The binder covers a patch of loops, strands and adjoining helices on a DUF1697 domain-containing protein from Sphingomonadales. Nothing here is measured: the structures and outcomes all come from computational prediction.

Target sequence: MTRYCAFFASLIVGGDRLSMADLRYAFEREELENAETVISSGNVLFDYEERPSEGLEELLAYLLRDRFDLTAFVAVRKREEIRAAVEENPFVGSDDAFVHSVLLERQPTRQQFGRLVGDHGSIGAERLALGDRCLFVDFGGPMGESLLTMEFIEKRLACRGAARNVRSLARIVAKM

Starting 64-residue minibinder: RITYVEYLEGLAKELPPEKRRLFEGAMALIKASGGKGSLALDYIMNLLNEEHGDNILEDYERLQ

Predicted structure:
Amino acid sequence: MTRYCAFFASLIVGGDRLSMADLRYAFEREELENAETVISSGNVLFDYEERPSEGLEELLAYLLRDRFDLTAFVAVRKREEIRAAVEENPFVGSDDAFVHSVLLERQPTRQQFGRLVGDHGSIGAERLALGDRCLFVDFGGPMGESLLTMEFIEKRLACRGAARNVRSLARIVAKM
Amino acid sequence: RITYVEYLEGLAKELPPEKRRLFEGAMALIKASGGKGSLALDYIMNLLNEEHGDNILEDYERLQ
């Protein structure tokens, strides 16, 4: 059994659409064992037989559609992948309150990342770097004032993402 | 019975004025995206966790 984390990319957990009780029950029926929420931003730990994280993302997408009639992106990563998303983030060690890793659905091409960087350069001073199915972002300030939104990122990378602050990711690893 | 967003907005009223302003800016981004703003969601939860602890979702679910 391997410990994974599911990262929900939208505010659907805890509302009328998807309770944690219903999610835990659905997880157990799919042999996703020992489900546990961590930090209230839609992070669900679970145990499963070892599989590529992309395969588990497909399983969870199916689960959400089949059992809940929901279409939402959920990133899945094992402990080592989450640790890498923190340790390989080149912006860790600045003001980490503004440093994030975006867990991506797919690996962007060099052209897609280049387009993101080029388009971004006209709208803000955030710093960007690309990793393994992960975009690293330093906002350098409050994100409520930033024009670098998930919609802006996803359009240019042609894939969905689930963003988490590096402090959140470190705390999740510690609980795995 | 209240929605999770309404619950979070209630908790945010207890934030210091600077953090409350930051919460409101990020929550506006979430609402504009139809709830799909994972950057803004993680940001507001970190602000709230600093003031209210890490069990906000569990506390909300108990009230349901």

All mutations are in the binder. Each variant is compared with the reference, the best design so far, and only improvements are carried forward.

## Positions 36 and 55

Q: Is lysine 36 to arginine, with asparagine 55 to aspartate, an improvement or a regression in predicted binding?

A: Neither; it performs on par. Both sit in loops. Lys36 only grazes target Ala9 and Ser10, whereas Arg36 forms a salt bridge with target Glu151, to no evident benefit. Residue 55 brushes target Ser40 either way.

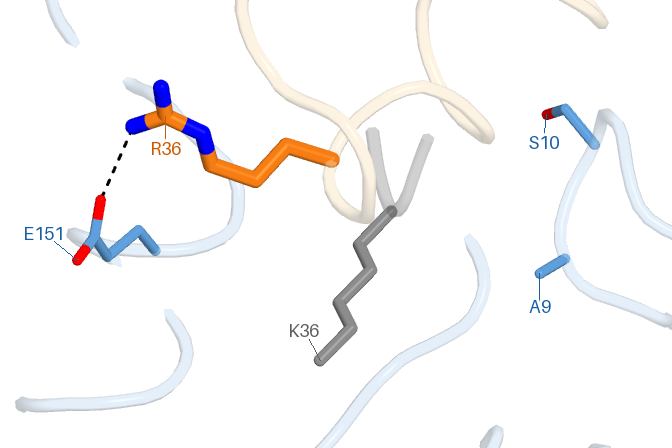
Lysine 36 (gray) to arginine (orange), with target Ala9, Ser10 and Glu151 (blue). The close-ups each come from a single predicted structure, whose polar contacts are dashed; a bond that most other predictions lack is treated as absent in the text.

## Position 37

Q: Does glycine 37 to aspartate weaken or strengthen the modelled association?

A: It strengthens it, and this variant becomes the reference. The loop glycine has no lasting target contact, while Asp37 rests against target Met150 and hydrogen-bonds to its backbone. A carboxylate suits an exposed backbone amide and may anchor the loop.

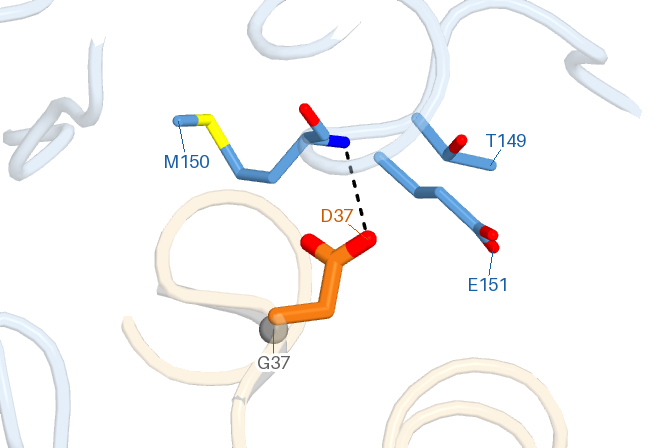
Glycine 37 to aspartate, with target Thr149, Met150 and Glu151.

## Positions 5 and 49

Q: Should I expect valine 5 to alanine, with asparagine 49 to glutamate, to change binding?

A: Yes, predicted binding improves, and both mutations are kept. In helix 3, Asn49 skims the target, whereas the longer, charged Glu49 hydrogen-bonds to target Ser40 and forms a salt bridge with target Arg171. In helix 1, Ala5 loses valine's contacts with target Gly15. This variant cannot separate their effects.

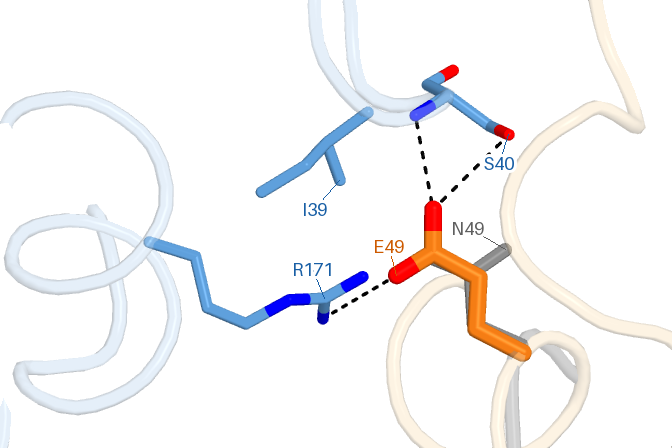
Asparagine 49 to glutamate, with target Ile39, Ser40 and Arg171.

## Position 58

Q: Which way does predicted affinity move with glutamate 58 to leucine?

A: Nowhere; it stays about level. Leucine cannot make the hydrogen bond from helix 4 to target Thr37, which suggests that bond is dispensable.

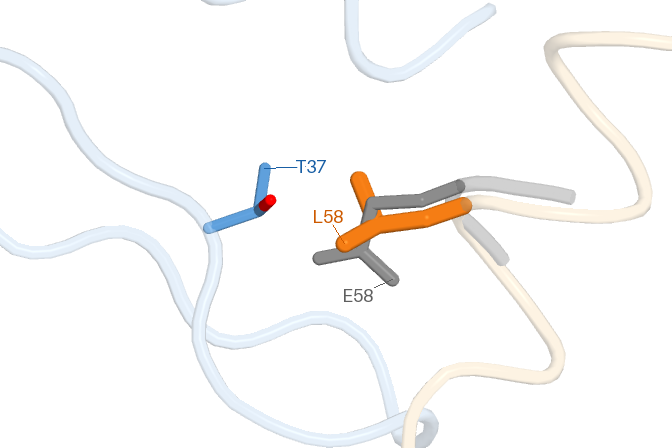
Glutamate 58 to leucine, with target Thr37.

## Positions 3 and 60

Q: Does threonine 3 to tyrosine, with tyrosine 60 to histidine, improve recognition of the target?

A: No, predicted recognition worsens. In the opening loop, Tyr3 adds only glancing contact with target Ile12 and Asp16. In helix 4, the smaller His60 loses tyrosine's packing against target Gly14. Either mutation could be responsible.

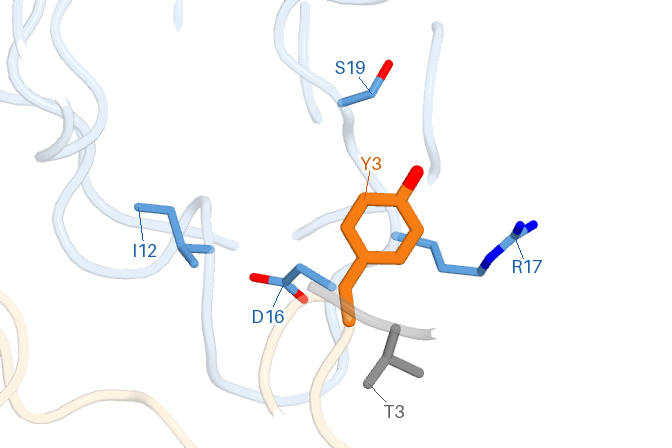
Threonine 3 to tyrosine, with target Ile12, Asp16, Arg17 and Ser19.

## Positions 35 and 45

Q: Does glycine 35 to asparagine, with methionine 45 to serine, undermine the reference's predicted binding?

A: No, it keeps pace. Loop residue 35 trades a backbone hydrogen bond with target Leu11 for bonding to target Ser10 and packing against Ile12. In helix 3, Ser45 retains methionine's contact with target Ser40 and Ser41 and hydrogen-bonds to the former, perhaps offsetting its smaller size.

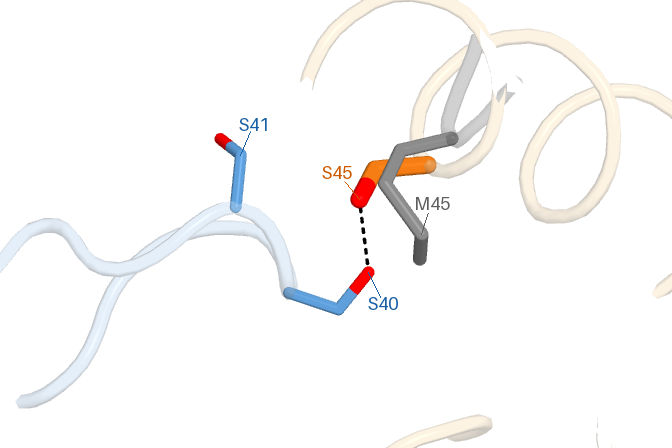
Methionine 45 to serine, with target Ser40 and Ser41.

## Position 3

Q: For computed binding, is threonine 3 to histidine a step forward or back?

A: Neither; the two are comparable. Thr3 has no persistent target contact, and His3 merely brushes target Asp16, so the position appears peripheral.

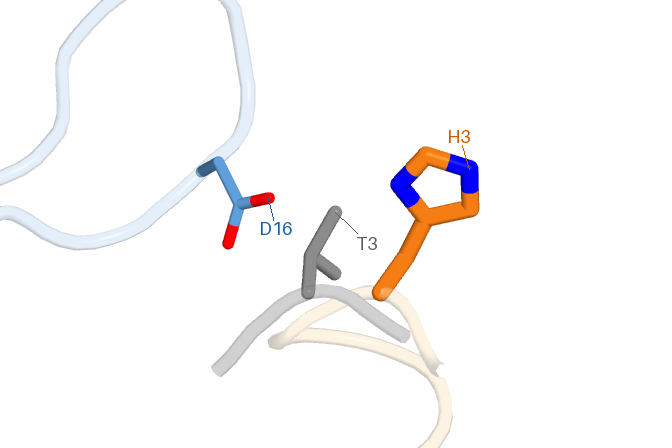
Threonine 3 to histidine, with target Asp16.

## Positions 22 and 35

Q: Does leucine 22 to glutamate, with glycine 35 to tyrosine, loosen or tighten the predicted association?

A: It tightens it, giving a new reference. Residue 22, in helix 2, lies against target Pro142 before and after. Tyr35 exchanges glycine's backbone bond with target Leu11 for one with Ser10 and covers target Ile12, Gly14 and Gly15. A flat ring plausibly suits that glycine-rich loop, though neither mutation is tested alone. Binder Tyr4 also shifts along the loop.

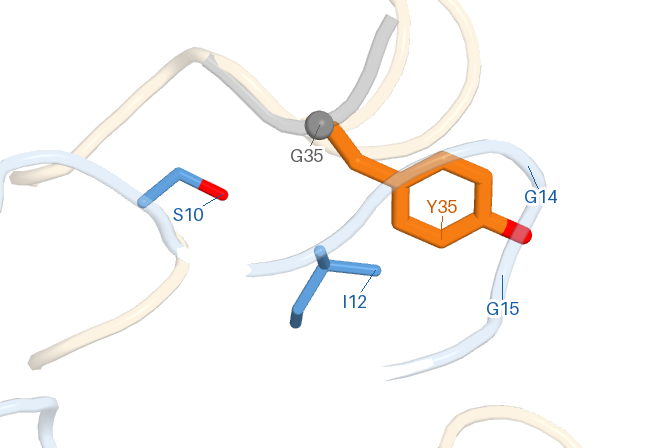
Glycine 35 to tyrosine, with target Ser10, Ile12, Gly14 and Gly15.

## Position 49

Q: Should I expect reverting glutamate 49 to asparagine to leave binding intact, or change it?

A: Expect it to stay essentially intact. The hydrogen bonds to target Ser40 and the salt bridge to target Arg171 disappear, so they seem unnecessary here. A backbone bond from binder Ile56 to target Ser40 may compensate. The reference retains Glu49.

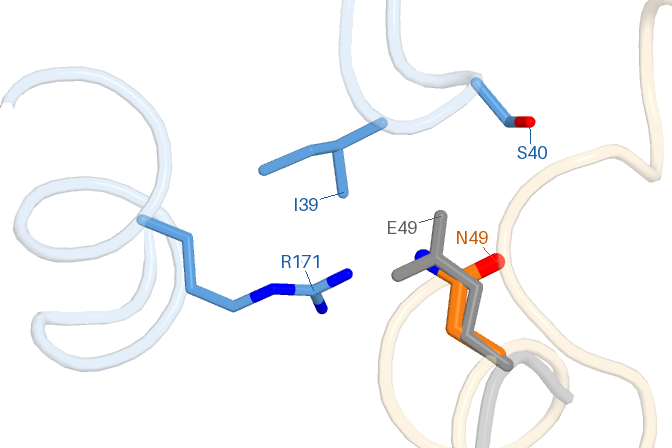
Glutamate 49 to asparagine, with target Ile39, Ser40 and Arg171.

## Position 57

Q: Where does modelled affinity go with leucine 57 to methionine?

A: It stays put. Both of these similarly sized, nonpolar side chains lean from helix 4 onto target Arg17. Methionine also reaches target Ser40, without apparent gain.

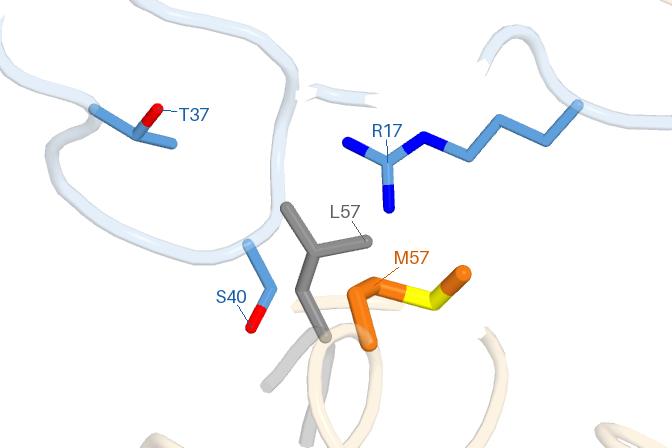
Leucine 57 to methionine, with target Arg17, Thr37 and Ser40.

## Position 61

Q: Does glutamate 61 to aspartate confer better recognition?

A: No; predicted recognition is largely unaffected. The shorter acid in helix 4 keeps the hydrogen bond to the backbone of target Met20 but swaps packing there for a salt bridge with target Arg17, apparently an even trade.

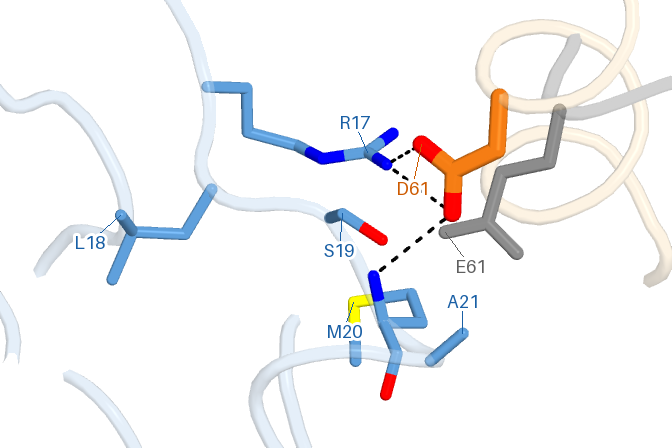
Glutamate 61 to aspartate, with target Arg17 through Ala21.

## Position 30

Q: Does isoleucine 30 to leucine undermine what the reference does well?

A: No, it is predicted to build on it, and is carried forward. Neither side chain, in helix 2, stays in touch with the target, so direct contacts do not explain the gain. The effect may be indirect: binder Leu29 now meets target Met143, and binder Leu41 meets target Ile12.

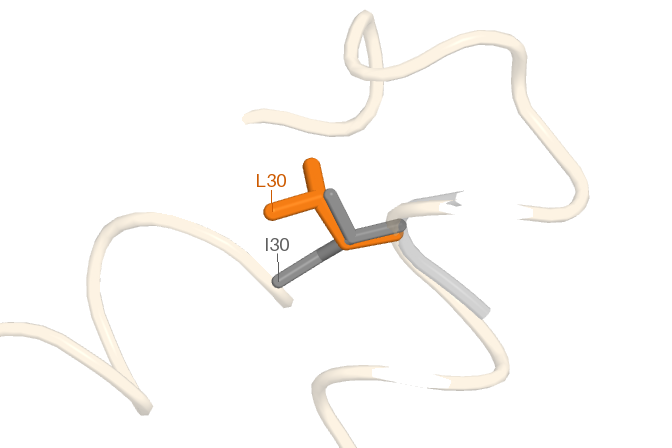
Isoleucine 30 to leucine, with no target residue near enough to show.

## Positions 57 and 61

Q: Is leucine 57 to aspartate, with glutamate 61 to aspartate, an improvement or a regression?

A: Neither; predicted binding is on par. Both aspartates form salt bridges with target Arg17, and both positions stop packing against target Met20. Charge pairing may simply replace the lost nonpolar contact.

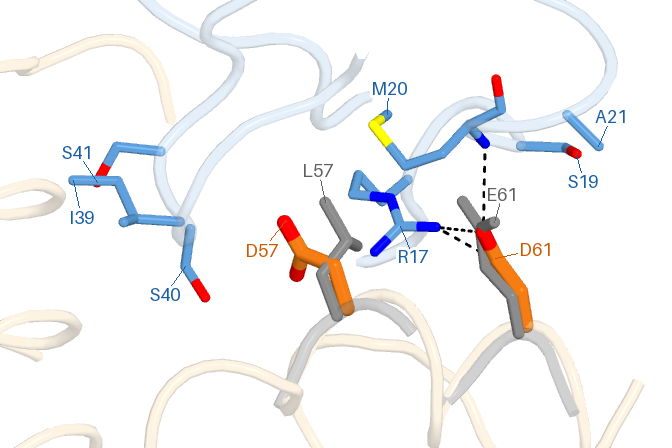
Leucine 57 and glutamate 61 to aspartate, with target Arg17, Met20 and Ser40.

## Positions 37 and 49

Q: Does aspartate 37 to leucine, with glutamate 49 to aspartate, weaken or strengthen the computed association?

A: It weakens it greatly. Leu37 still touches target Met150, but its side chain cannot hydrogen-bond. Asp49 keeps the salt bridge to target Arg171 but lets go of Ser40, while binder Ser38 leaves target Ala162 and Ala163. Since position 49 tolerates asparagine, suspicion falls on Leu37, although the variant does not isolate it.

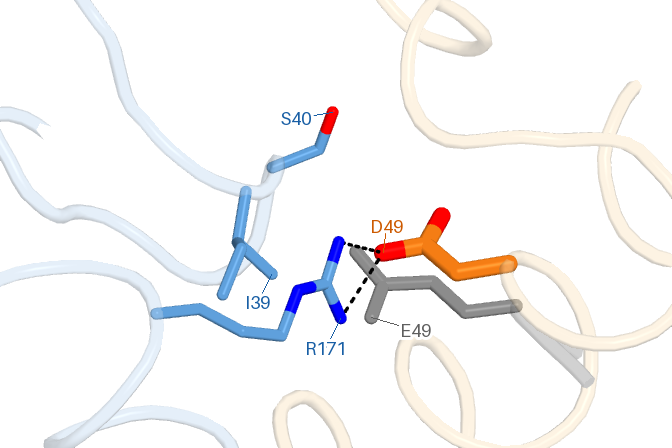
Glutamate 49 to aspartate, with target Ile39, Ser40 and Arg171.

## Positions 5 and 39

Q: Should I expect alanine 5 to aspartate, with leucine 39 to phenylalanine, to alter binding?

A: Yes, the predicted change is for the worse. Asp5 loses alanine's packing and backbone hydrogen bond with target Gly15. In helix 3, Phe39 keeps leucine's target partners, His100, Phe139, Met150 and Ala163, and reaches others, including Val102, Val137 and Ile153. The ring may crowd this pocket, or the loss at position 5 may outweigh the added packing.

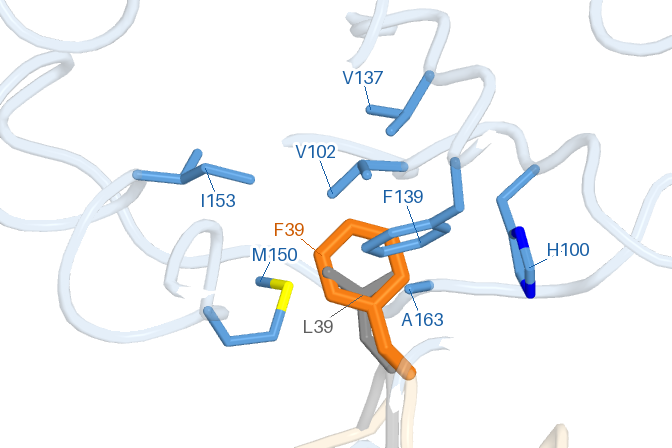
Leucine 39 to phenylalanine, with target His100, Val102, Phe139 and Met150.

## Positions 3 and 4

Q: Which way does predicted affinity move with threonine 3 to asparagine and tyrosine 4 to aspartate?

A: Downward. Asn3 gives up only faint contacts. In helix 1, Tyr4 lies across target Ile12, Asp16 and Arg17, with a backbone bond to Gly15. Asp4 instead touches target Val13 and forms a salt bridge with Arg17. Losing the broad aromatic surface is the likelier cause, though unproven.

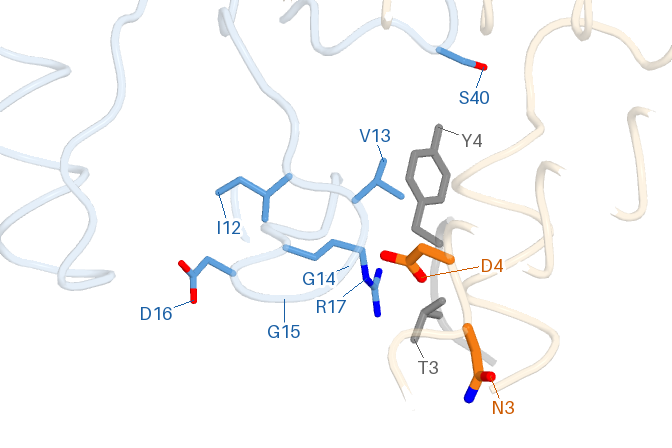
Tyrosine 4 to aspartate and threonine 3 to asparagine, with target Ile12 through Arg17.

## The best design

The best design combines valine 5 to alanine, leucine 22 to glutamate, isoleucine 30 to leucine, glycine 35 to tyrosine, glycine 37 to aspartate and asparagine 49 to glutamate. It is predicted to bind far better than the start, with a confidently modelled interface.

Its sequence: RITYAEYLEGLAKELPPEKRREFEGAMALLKASGYKDSLALDYIMNLLEEEHGDNILEDYERLQ

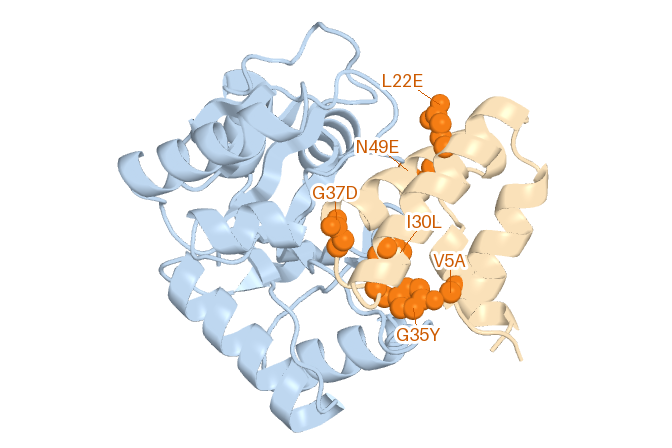
The final complex, with the target pale blue, the binder pale orange and mutated side chains as orange spheres.

## What this target wants

The predictions most directly favor aspartate at binder position 37, bonded to the backbone of target Met150, and leucine at 30, away from the interface. Paired mutations also suggest tyrosines at 4 and 35 and a small residue at 5, against the target loop from Ile12 to Arg17.

Helix 3 supplies the center of the modelled interface, with Leu39 in the largely nonpolar pocket. Its polar Asp42 and Asn46, never varied, hydrogen-bond to target Asn165 and Ser168 respectively.

Extra salt bridges from binder positions 36, 57 and 61 bring no clear predicted gain, and the one from 49 appears dispensable. The predictions disfavor Leu37 with Asp49 above all, and also Asp5 with Phe39, Asn3 with Asp4, and Tyr3 with His60.